Tuning a minibinder against a COQ10 START domain protein

The target was a coenzyme Q-binding protein COQ10 START domain-containing protein from unclassified Deltaproteobacteria.

Target sequence: MPRSVQTFEVFCSPADFQTVVLDVEKFGDFMDEVVSATIDEQTEDTLIASFVTETNIGGMQLKTEYTTKYTIKPGEVTWTLVSSPTLTKNEGRWLIEAGDDDDEAKVTYELELATNMPIPEPMQTLITDQLVKELADSFRNRAEELFG

Starting binder sequence: MSPEIIELIFQIAILKPLLKRVKDPEDKEMVRKFLDELYEELKKLMKEDGDEEEFEKVIKIMED

Modelled complex:
Amino acid sequence: MPRSVQTFEVFCSPADFQTVVLDVEKFGDFMDEVVSATIDEQTEDTLIASFVTETNIGGMQLKTEYTTKYTIKPGEVTWTLVSSPTLTKNEGRWLIEAGDDDDEAKVTYELELATNMPIPEPMQTLITDQLVKELADSFRNRAEELFG
Amino acid sequence: MSPEIIELIFQIAILKPLLKRVKDPEDKEMVRKFLDELYEELKKLMKEDGDEEEFEKVIKIMED
Repeated sequence: MPRSVQTFEVFCSPADFQTVVLDVEKFGDFMDEVVSATIDEQTEDTLIASFVTETNIGGMQLKTEYTTKYTIKPGEVTWTLVSSPTLTKNEGRWLIEAGDDDDEAKVTYELELATNMPIPEPMQTLITDQLVKELADSFRNRAEELFG
Repeated sequence: MSPEIIELIFQIAILKPLLKRVKDPEDKEMVRKFLDELYEELKKLMKEDGDEEEFEKVIKIMED
């Protein structure tokens, strides 16, 4: 399954943007669907975090739980799925490059998701494409709010 | 409510917002057709389980 990709510019430094994407315990402050985010383990170049997300559709609460392992390098954050009752793949990458000046970054966001639900592949692609667009907007807006 | 019914409700709940957000007409039609199939299967299973009244409540909730 191909990854969904978004490239965008953000008005903050690459280091500041990287700080935003790694501050996982703050994700609930700007993404309503994130119920909890807990750092399970952290080293200089790795981060293991557990998430609970919920979506309210028509008065019904749909919960998703997953644990993710991040690998951290300057300007690059990648992750893979550790475990989830419903996700079978959660892989992705932030590539965070210098923009035209010190207060600007060029960001590439990649995501590949799969679930154990019988959703046809074209539908899964559309879901992931839409999610990447929405998450990219959320992180860009958060970074500019904090550092812009 | 059976596990199969619950799974269909989750699938519909995941895919229904996609219909509003996807802008390409061909992609919208693909999503709509799949949703129609899921709604028909849900209706069939709930009727077989004797939950037809519950089906109407679920549909009303999902349309909001």

Every structure and outcome here reflects a computer model's view of the interface, and none was measured in a lab.

The first mutant changed the binder's isoleucine 14 to arginine, in helix 1, where the isoleucine lay against the target's Met117. The result was a predicted loss of affinity. The model could no longer place the binder reliably, probably because a charge suited this oily site poorly.

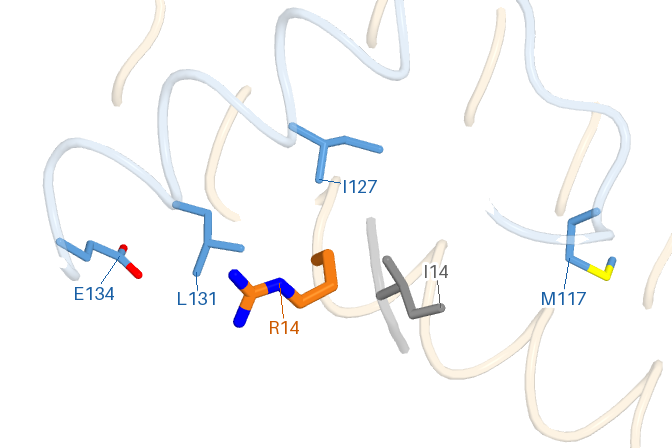
Isoleucine 14 to arginine near the target's Met117 and Ile127, with the old side chain gray, the new one orange and target residues blue. In every panel, a dashed line is a polar contact in that particular model; the description keeps to bonds found in a majority of the models.

Next came phenylalanine 10 to glycine, glutamine 11 to tyrosine and methionine 30 to leucine. The old residues touched, respectively, the target's Leu62, its Pro118, and its Pro122, Met123 and Leu126. The predicted hold was looser, with no dependable placement. Glycine may have weakened the helix, but any of the three could have contributed.

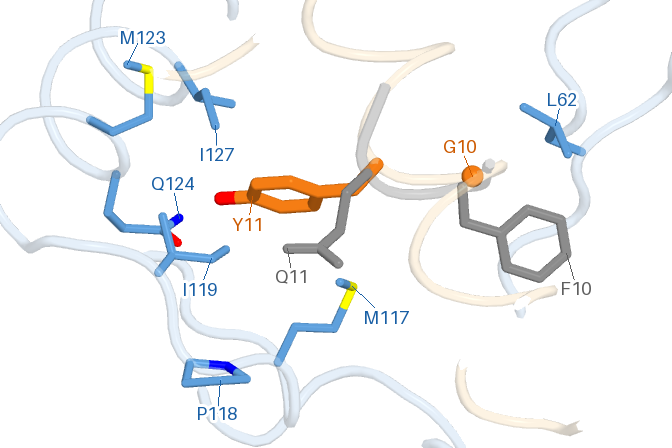
Phenylalanine 10 to glycine and glutamine 11 to tyrosine, near the target's Leu62, Met117 and Pro118.

Another mutant paired isoleucine 9 to tyrosine with phenylalanine 34 to glycine. Ile9 met the target's Met60, while Phe34, in helix 2, covered its Pro120 and Met123. The computed verdict was reduced binding, and the arrangement was uncertain. Losing the ring at 34 plausibly left that nonpolar patch bare.

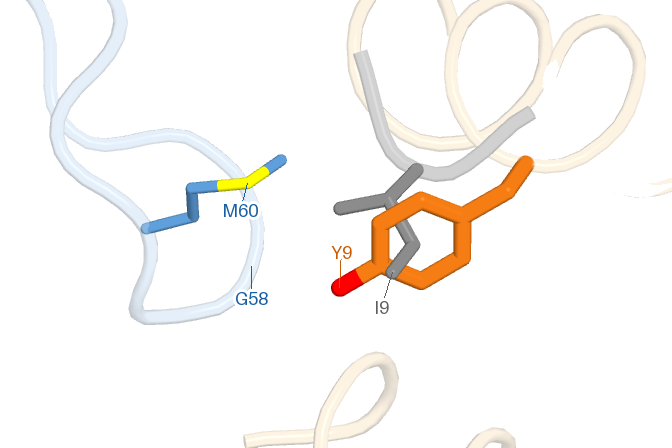
Isoleucine 9 to tyrosine, beside the target's Gly58 and Met60.

Then came glutamate 7 to lysine, glutamine 11 to arginine and leucine 18 to arginine. Glu7 and Gln11 flanked the target's Pro118, and Leu18 rested on its Leu126 and Ile127. Predicted binding went down, leaving no trustworthy pose. I suspect the cost of burying charge against nonpolar residues.

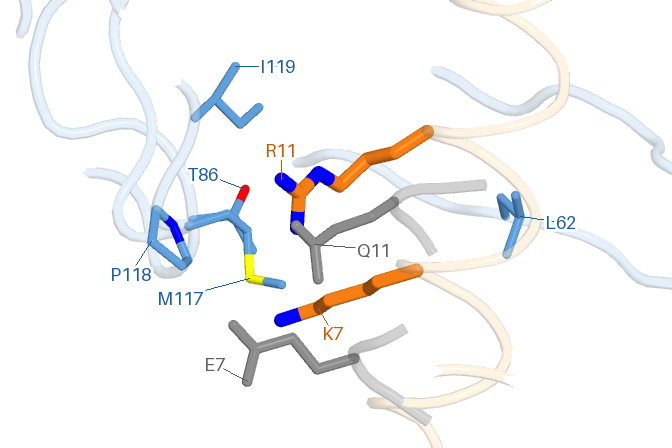
Glutamate 7 to lysine and glutamine 11 to arginine, near the target's Met117, Pro118 and Ile119.

Glutamine 11 to methionine was tried alone, again at the contact with the target's Pro118. This brought a predicted gain in affinity. Met11 spread across the target's Met117, Pro118 and Ile119, and the binder's Ile14 now reached the target's Ile127. A flexible, nonpolar side chain apparently matched this greasy loop better than a polar amide. The mutant became the parent sequence, the base for further mutations.

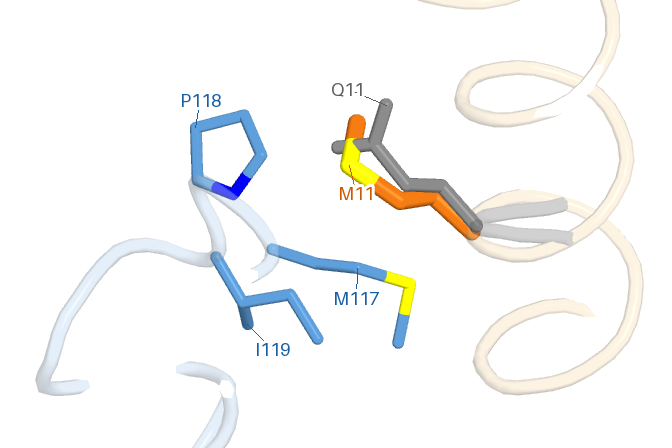
Glutamine 11 to methionine, with the target's Met117, Pro118 and Ile119.

The next mutant combined leucine 18 to phenylalanine with aspartate 27 to serine. Both old residues touched the target's Leu126, and Leu18 also met its Ile127 and Gln130. The modelled hold was far looser, and no clear pose emerged. A rigid ring may have been too bulky against the target's helix, though serine could share the blame.

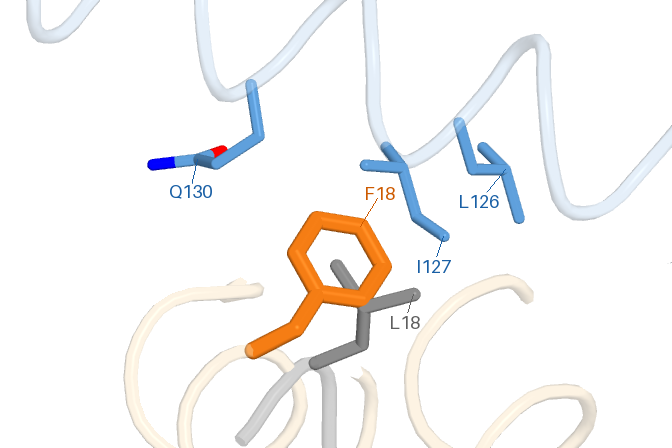
Leucine 18 to phenylalanine, with the target's Leu126, Ile127 and Gln130.

Glutamate 7 to arginine came with isoleucine 61 to alanine. Glu7 bordered the target's Pro118, and Ile61, in helix 3, its Gly58. The predicted verdict was essentially unchanged binding, so the parent sequence stayed. Arg7 lay on the target's Met117, Ala61 only grazed Gly58, and the binder's Met30 lost the target's Leu126. Both mutated positions seemed forgiving.

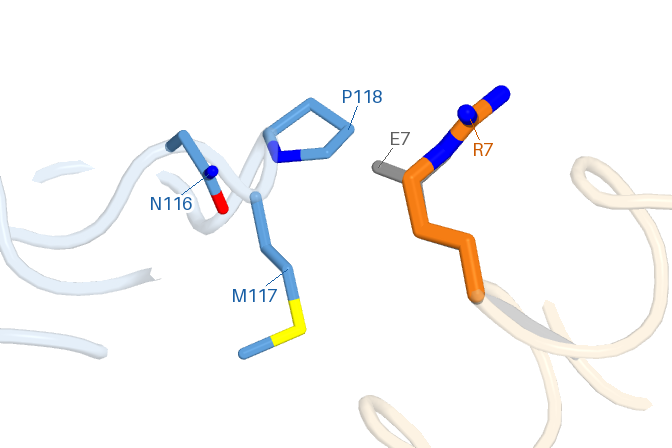
Glutamate 7 to arginine, near the target's Asn116, Met117 and Pro118.

Then came leucine 18 to isoleucine, aspartate 27 to glutamate and valine 31 to methionine. The first two sat around the target's Leu126, and Val31 touched its Met123. Predicted binding fell sharply, and the model could not settle on a placement. Isoleucine branches closer to the backbone than leucine, so shape may have mattered at 18, but that mutation was not isolated.

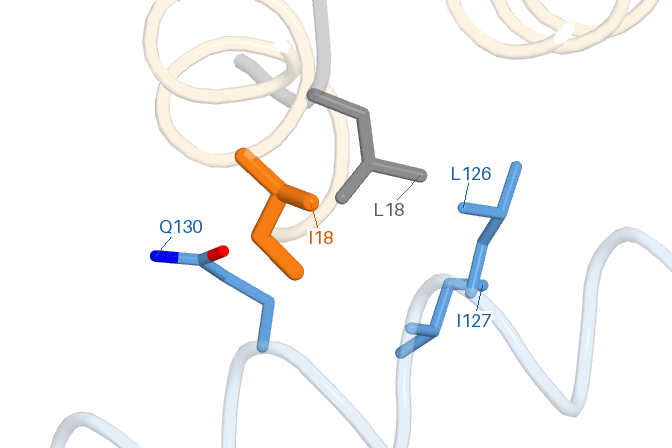
Leucine 18 to isoleucine, with the target's Leu126, Ile127 and Gln130.

Proline 17 to serine, in helix 1, was paired with valine 22 to leucine, in the following loop. Neither old residue kept a consistent target contact in the parent sequence. The predicted affinity gain was large. Ser17 met the target's Ile57 and Leu22 brushed its Gln130, while the binder's Met30 lost the target's Pro122. These small shifts hardly explained the gain. Proline cannot donate a backbone hydrogen bond, so removing it may have steadied the helix. Both mutations were carried forward.

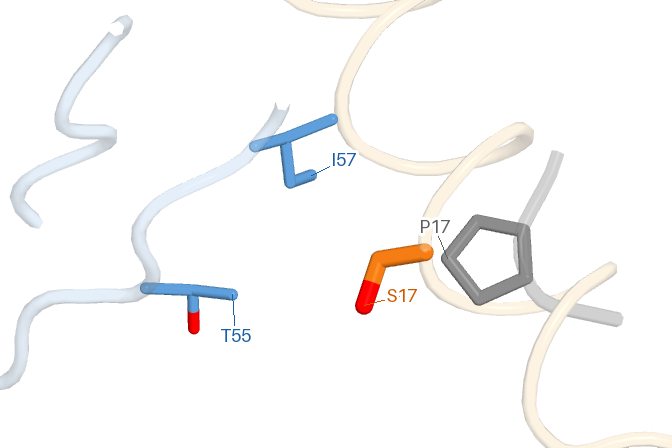
Proline 17 to serine, near the target's Thr55 and Ile57.

Next were phenylalanine 10 to aspartate and phenylalanine 34 to tyrosine. The first ring lay on the target's Leu62, the second on its Pro120 and Met123. The predicted hold was tighter, and this became the parent sequence. Both new residues kept the same partners, so the contacts offered no explanation. Position 10 evidently did not need a ring, while tyrosine preserved one at 34.

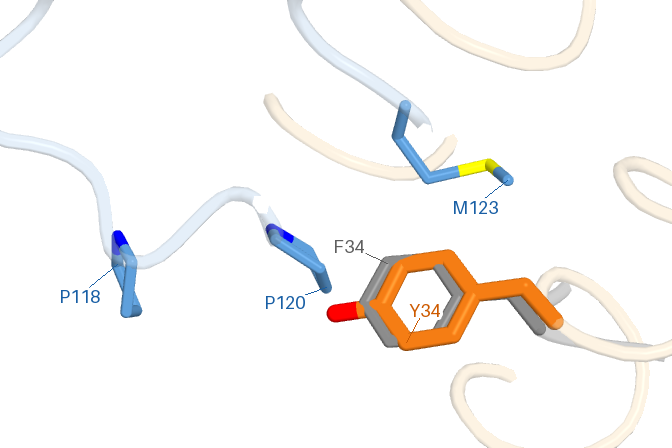
Phenylalanine 34 to tyrosine, with the target's Pro118, Pro120 and Met123.

Glutamate 7 to lysine and aspartate 27 to lysine reversed two charges. Glu7 then touched the target's Met117 and Pro118, and Asp27 its Leu126. The computed verdict was much the same binding, and neither was kept. Lys7 touched Met117 and hydrogen-bonded to the backbone of the target's Asn116, Lys27 stayed on Leu126, and the binder's Leu15 reached the target's Ile127. An exposed hydrogen bond competes with water, which may be why it added little.

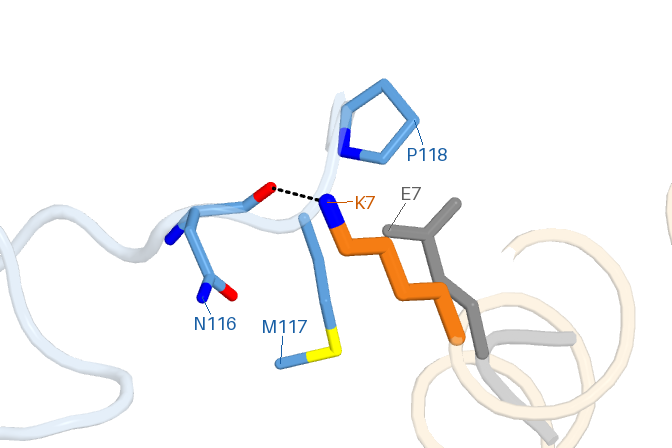
Glutamate 7 to lysine, near the target's Asn116, Met117 and Pro118.

Isoleucine 14 to tryptophan came with leucine 22 to glutamine. Ile14 nestled among the target's Leu62, Met117 and Ile127, while Leu22 skimmed its Gln130. Predicted binding went down steeply. The binder shifted, with Trp14 on the target's Ile127, Gln130 and Leu131 and hydrogen-bonded to its Glu134. New contacts formed near the binder's N terminus, but its Glu7 and Met11 lost the target's Pro118, and its Asp10 lost Leu62. The large ring probably did not fit the original site.

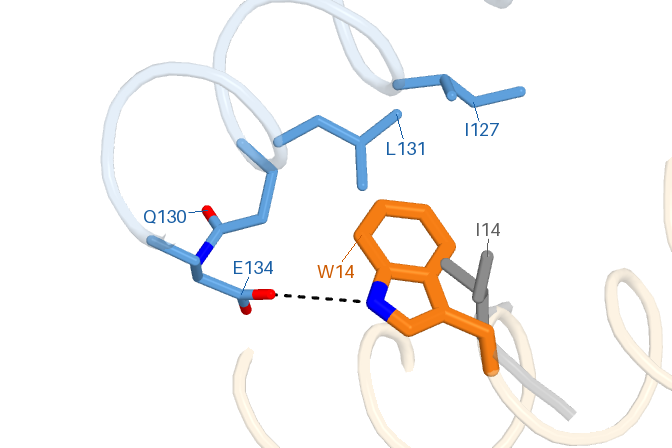
Isoleucine 14 to tryptophan, with the old binder overlaid on the new pose, near the target's Ile127, Gln130, Leu131 and Glu134.

Then came isoleucine 6 to arginine, alanine 13 to isoleucine and leucine 15 to methionine. Ile6 had no regular partner, Ala13 scarcely reached the target's Ile57, and Leu15 touched its Met123. Predicted affinity rose, and all three entered the parent sequence. Ile13 spanned the target's Thr55, Ile57, Met60 and Leu62, while Met15 stayed on Met123 and Arg6 remained free. Filling space against those strands was the likeliest reason, though it was not tested alone.

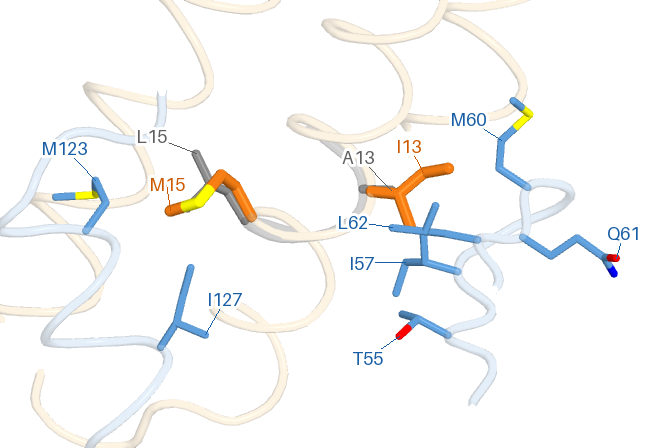
Alanine 13 to isoleucine and leucine 15 to methionine, with the target's Thr55, Ile57, Met60, Leu62 and Met123.

Isoleucine 14 to lysine was joined by isoleucine 61 to histidine. Ile14 touched the target's Leu62, Met117 and Ile127, and Ile61 its Gly59 and Met60. The modelled hold was looser. Lys14 kept those partners and added the target's Ile119, but His61 only brushed its Gly58, and the binder's Ile13 lost the target's Thr55. As with arginine, a charge in this hydrophobic cluster probably cost more than any extra contact repaid.

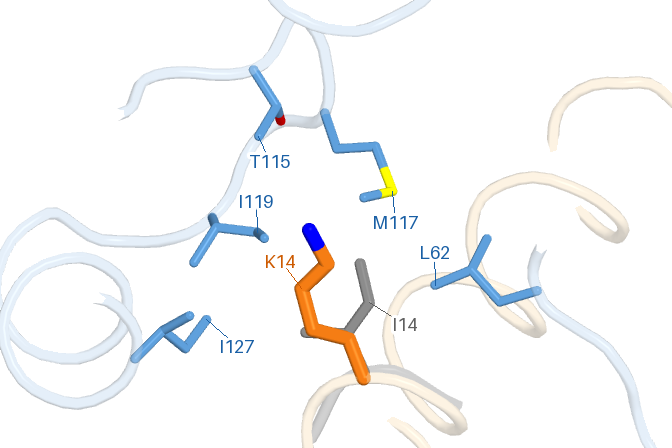
Isoleucine 14 to lysine, among the target's Leu62, Met117, Ile119 and Ile127.

Lysine 20 to asparagine came with glutamate 63 to alanine. Lys20 leaned on the target's Ile57, and Glu63 had no lasting contact. The predicted verdict was about equal binding, and the parent sequence stood. Asn20 hardly reached Ile57, and the binder's Val58 picked up the target's Met60. Both mutated sites seemed peripheral.

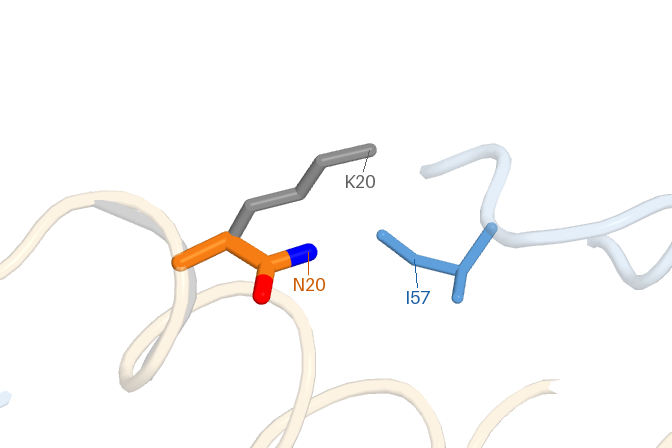
Lysine 20 to asparagine, beside the target's Ile57.

Aspartate 27 to lysine returned, now with lysine 60 to arginine. Asp27 touched the target's Leu126, while the binder's Lys60 had no regular partner. Predicted binding stayed flat, and neither was kept. Lys27 retained Leu126 but approached the target's positive Lys133. Water may have screened that repulsion.

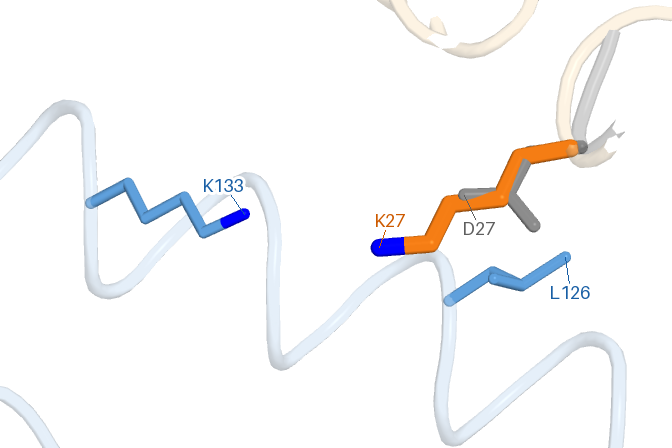
Aspartate 27 to lysine, with the target's Leu126 and Lys133.

Glutamate 7 to methionine was paired with lysine 28 to arginine. Glu7 touched the target's Pro118, and Lys28 made no consistent contact. Predicted affinity was on a par with the parent sequence, which was retained. Met7 still met only Pro118, so position 7 was perhaps too exposed to reward a greasy side chain.

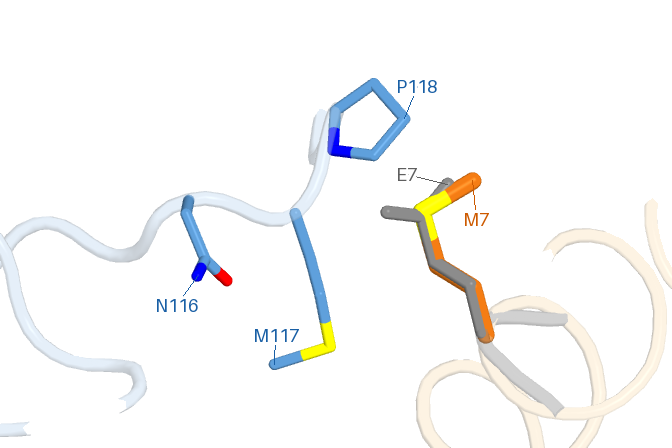
Glutamate 7 to methionine, near the target's Asn116, Met117 and Pro118.

Then came leucine 18 to arginine and tyrosine 34 to glycine. Leu18 lay on the target's Leu126, Ile127 and Gln130, and Tyr34 on its Pro120 and Met123. The predicted hold was far looser, with no credible pose. Adding charge at one nonpolar contact while stripping another probably undermined the grip on the target's helix.

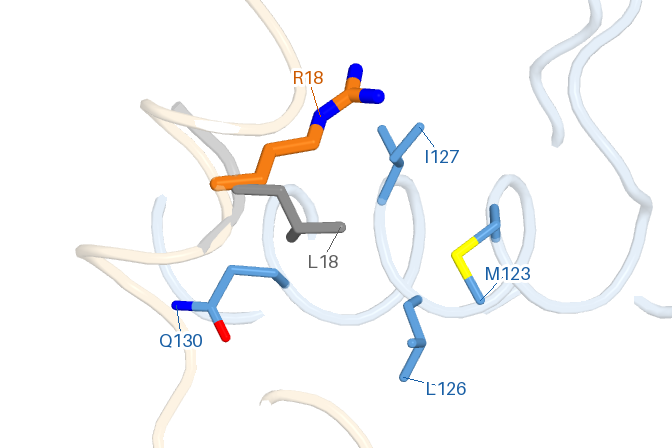
Leucine 18 to arginine, overlaid on the earlier design's pose, with the target's Met123, Leu126, Ile127 and Gln130.

Lysine 57 to isoleucine changed a helix 3 residue with no stable target contact. The computed verdict was little change in binding, so it was not adopted. The binder's new isoleucine reached the target's Met60, but this outlying contact apparently added little.

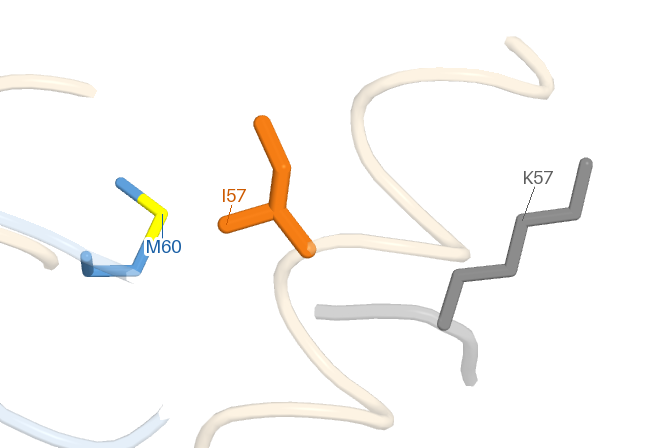
Lysine 57 to isoleucine, with the old binder overlaid on the new pose, beside the target's Met60.

The best design was therefore the parent sequence carrying Arg6, Asp10, Met11, Ile13, Met15, Ser17, Leu22 and Tyr34. It had a confidently modelled interface and was predicted to bind far better than the start.

Final binder sequence: MSPEIRELIDMIIIMKSLLKRLKDPEDKEMVRKYLDELYEELKKLMKEDGDEEEFEKVIKIMED

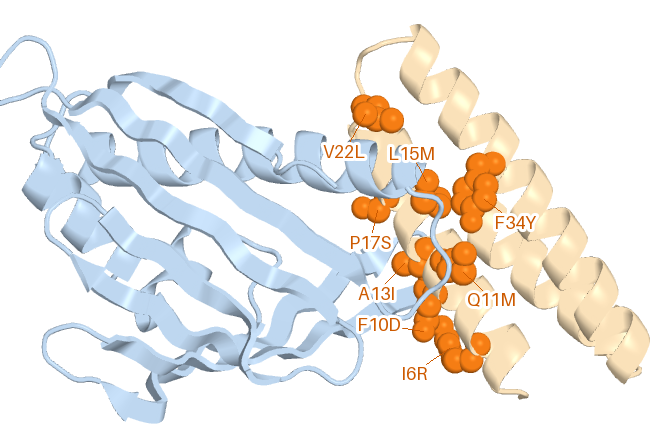
The final complex, with the target pale blue, the binder pale orange and side chains that differ from the start as orange spheres.

So what did this target want? The predictions favored well-fitted nonpolar side chains along the binder's first helix: methionine at 11 on the target's Met117 to Ile119 loop, isoleucine at 13 against its Thr55 to Leu62 strands, isoleucine at 14 among its Leu62, Met117 and Ile127, and leucine at 18 on its Leu126 and Ile127. They also favored an aromatic ring at 34 over the target's Pro120 and Met123, with Met15 and Met30 alongside. The binder's Arg21 formed a salt bridge with the target's Glu134, though its value went untested.

The predictions argued against charge or great bulk at 14, replacing Leu18, glycine at 34 and proline at 17, although most of that evidence came from combined mutations. Positions 7, 20 and 27 and the sites tried in helix 3 tolerated changes with little predicted reward.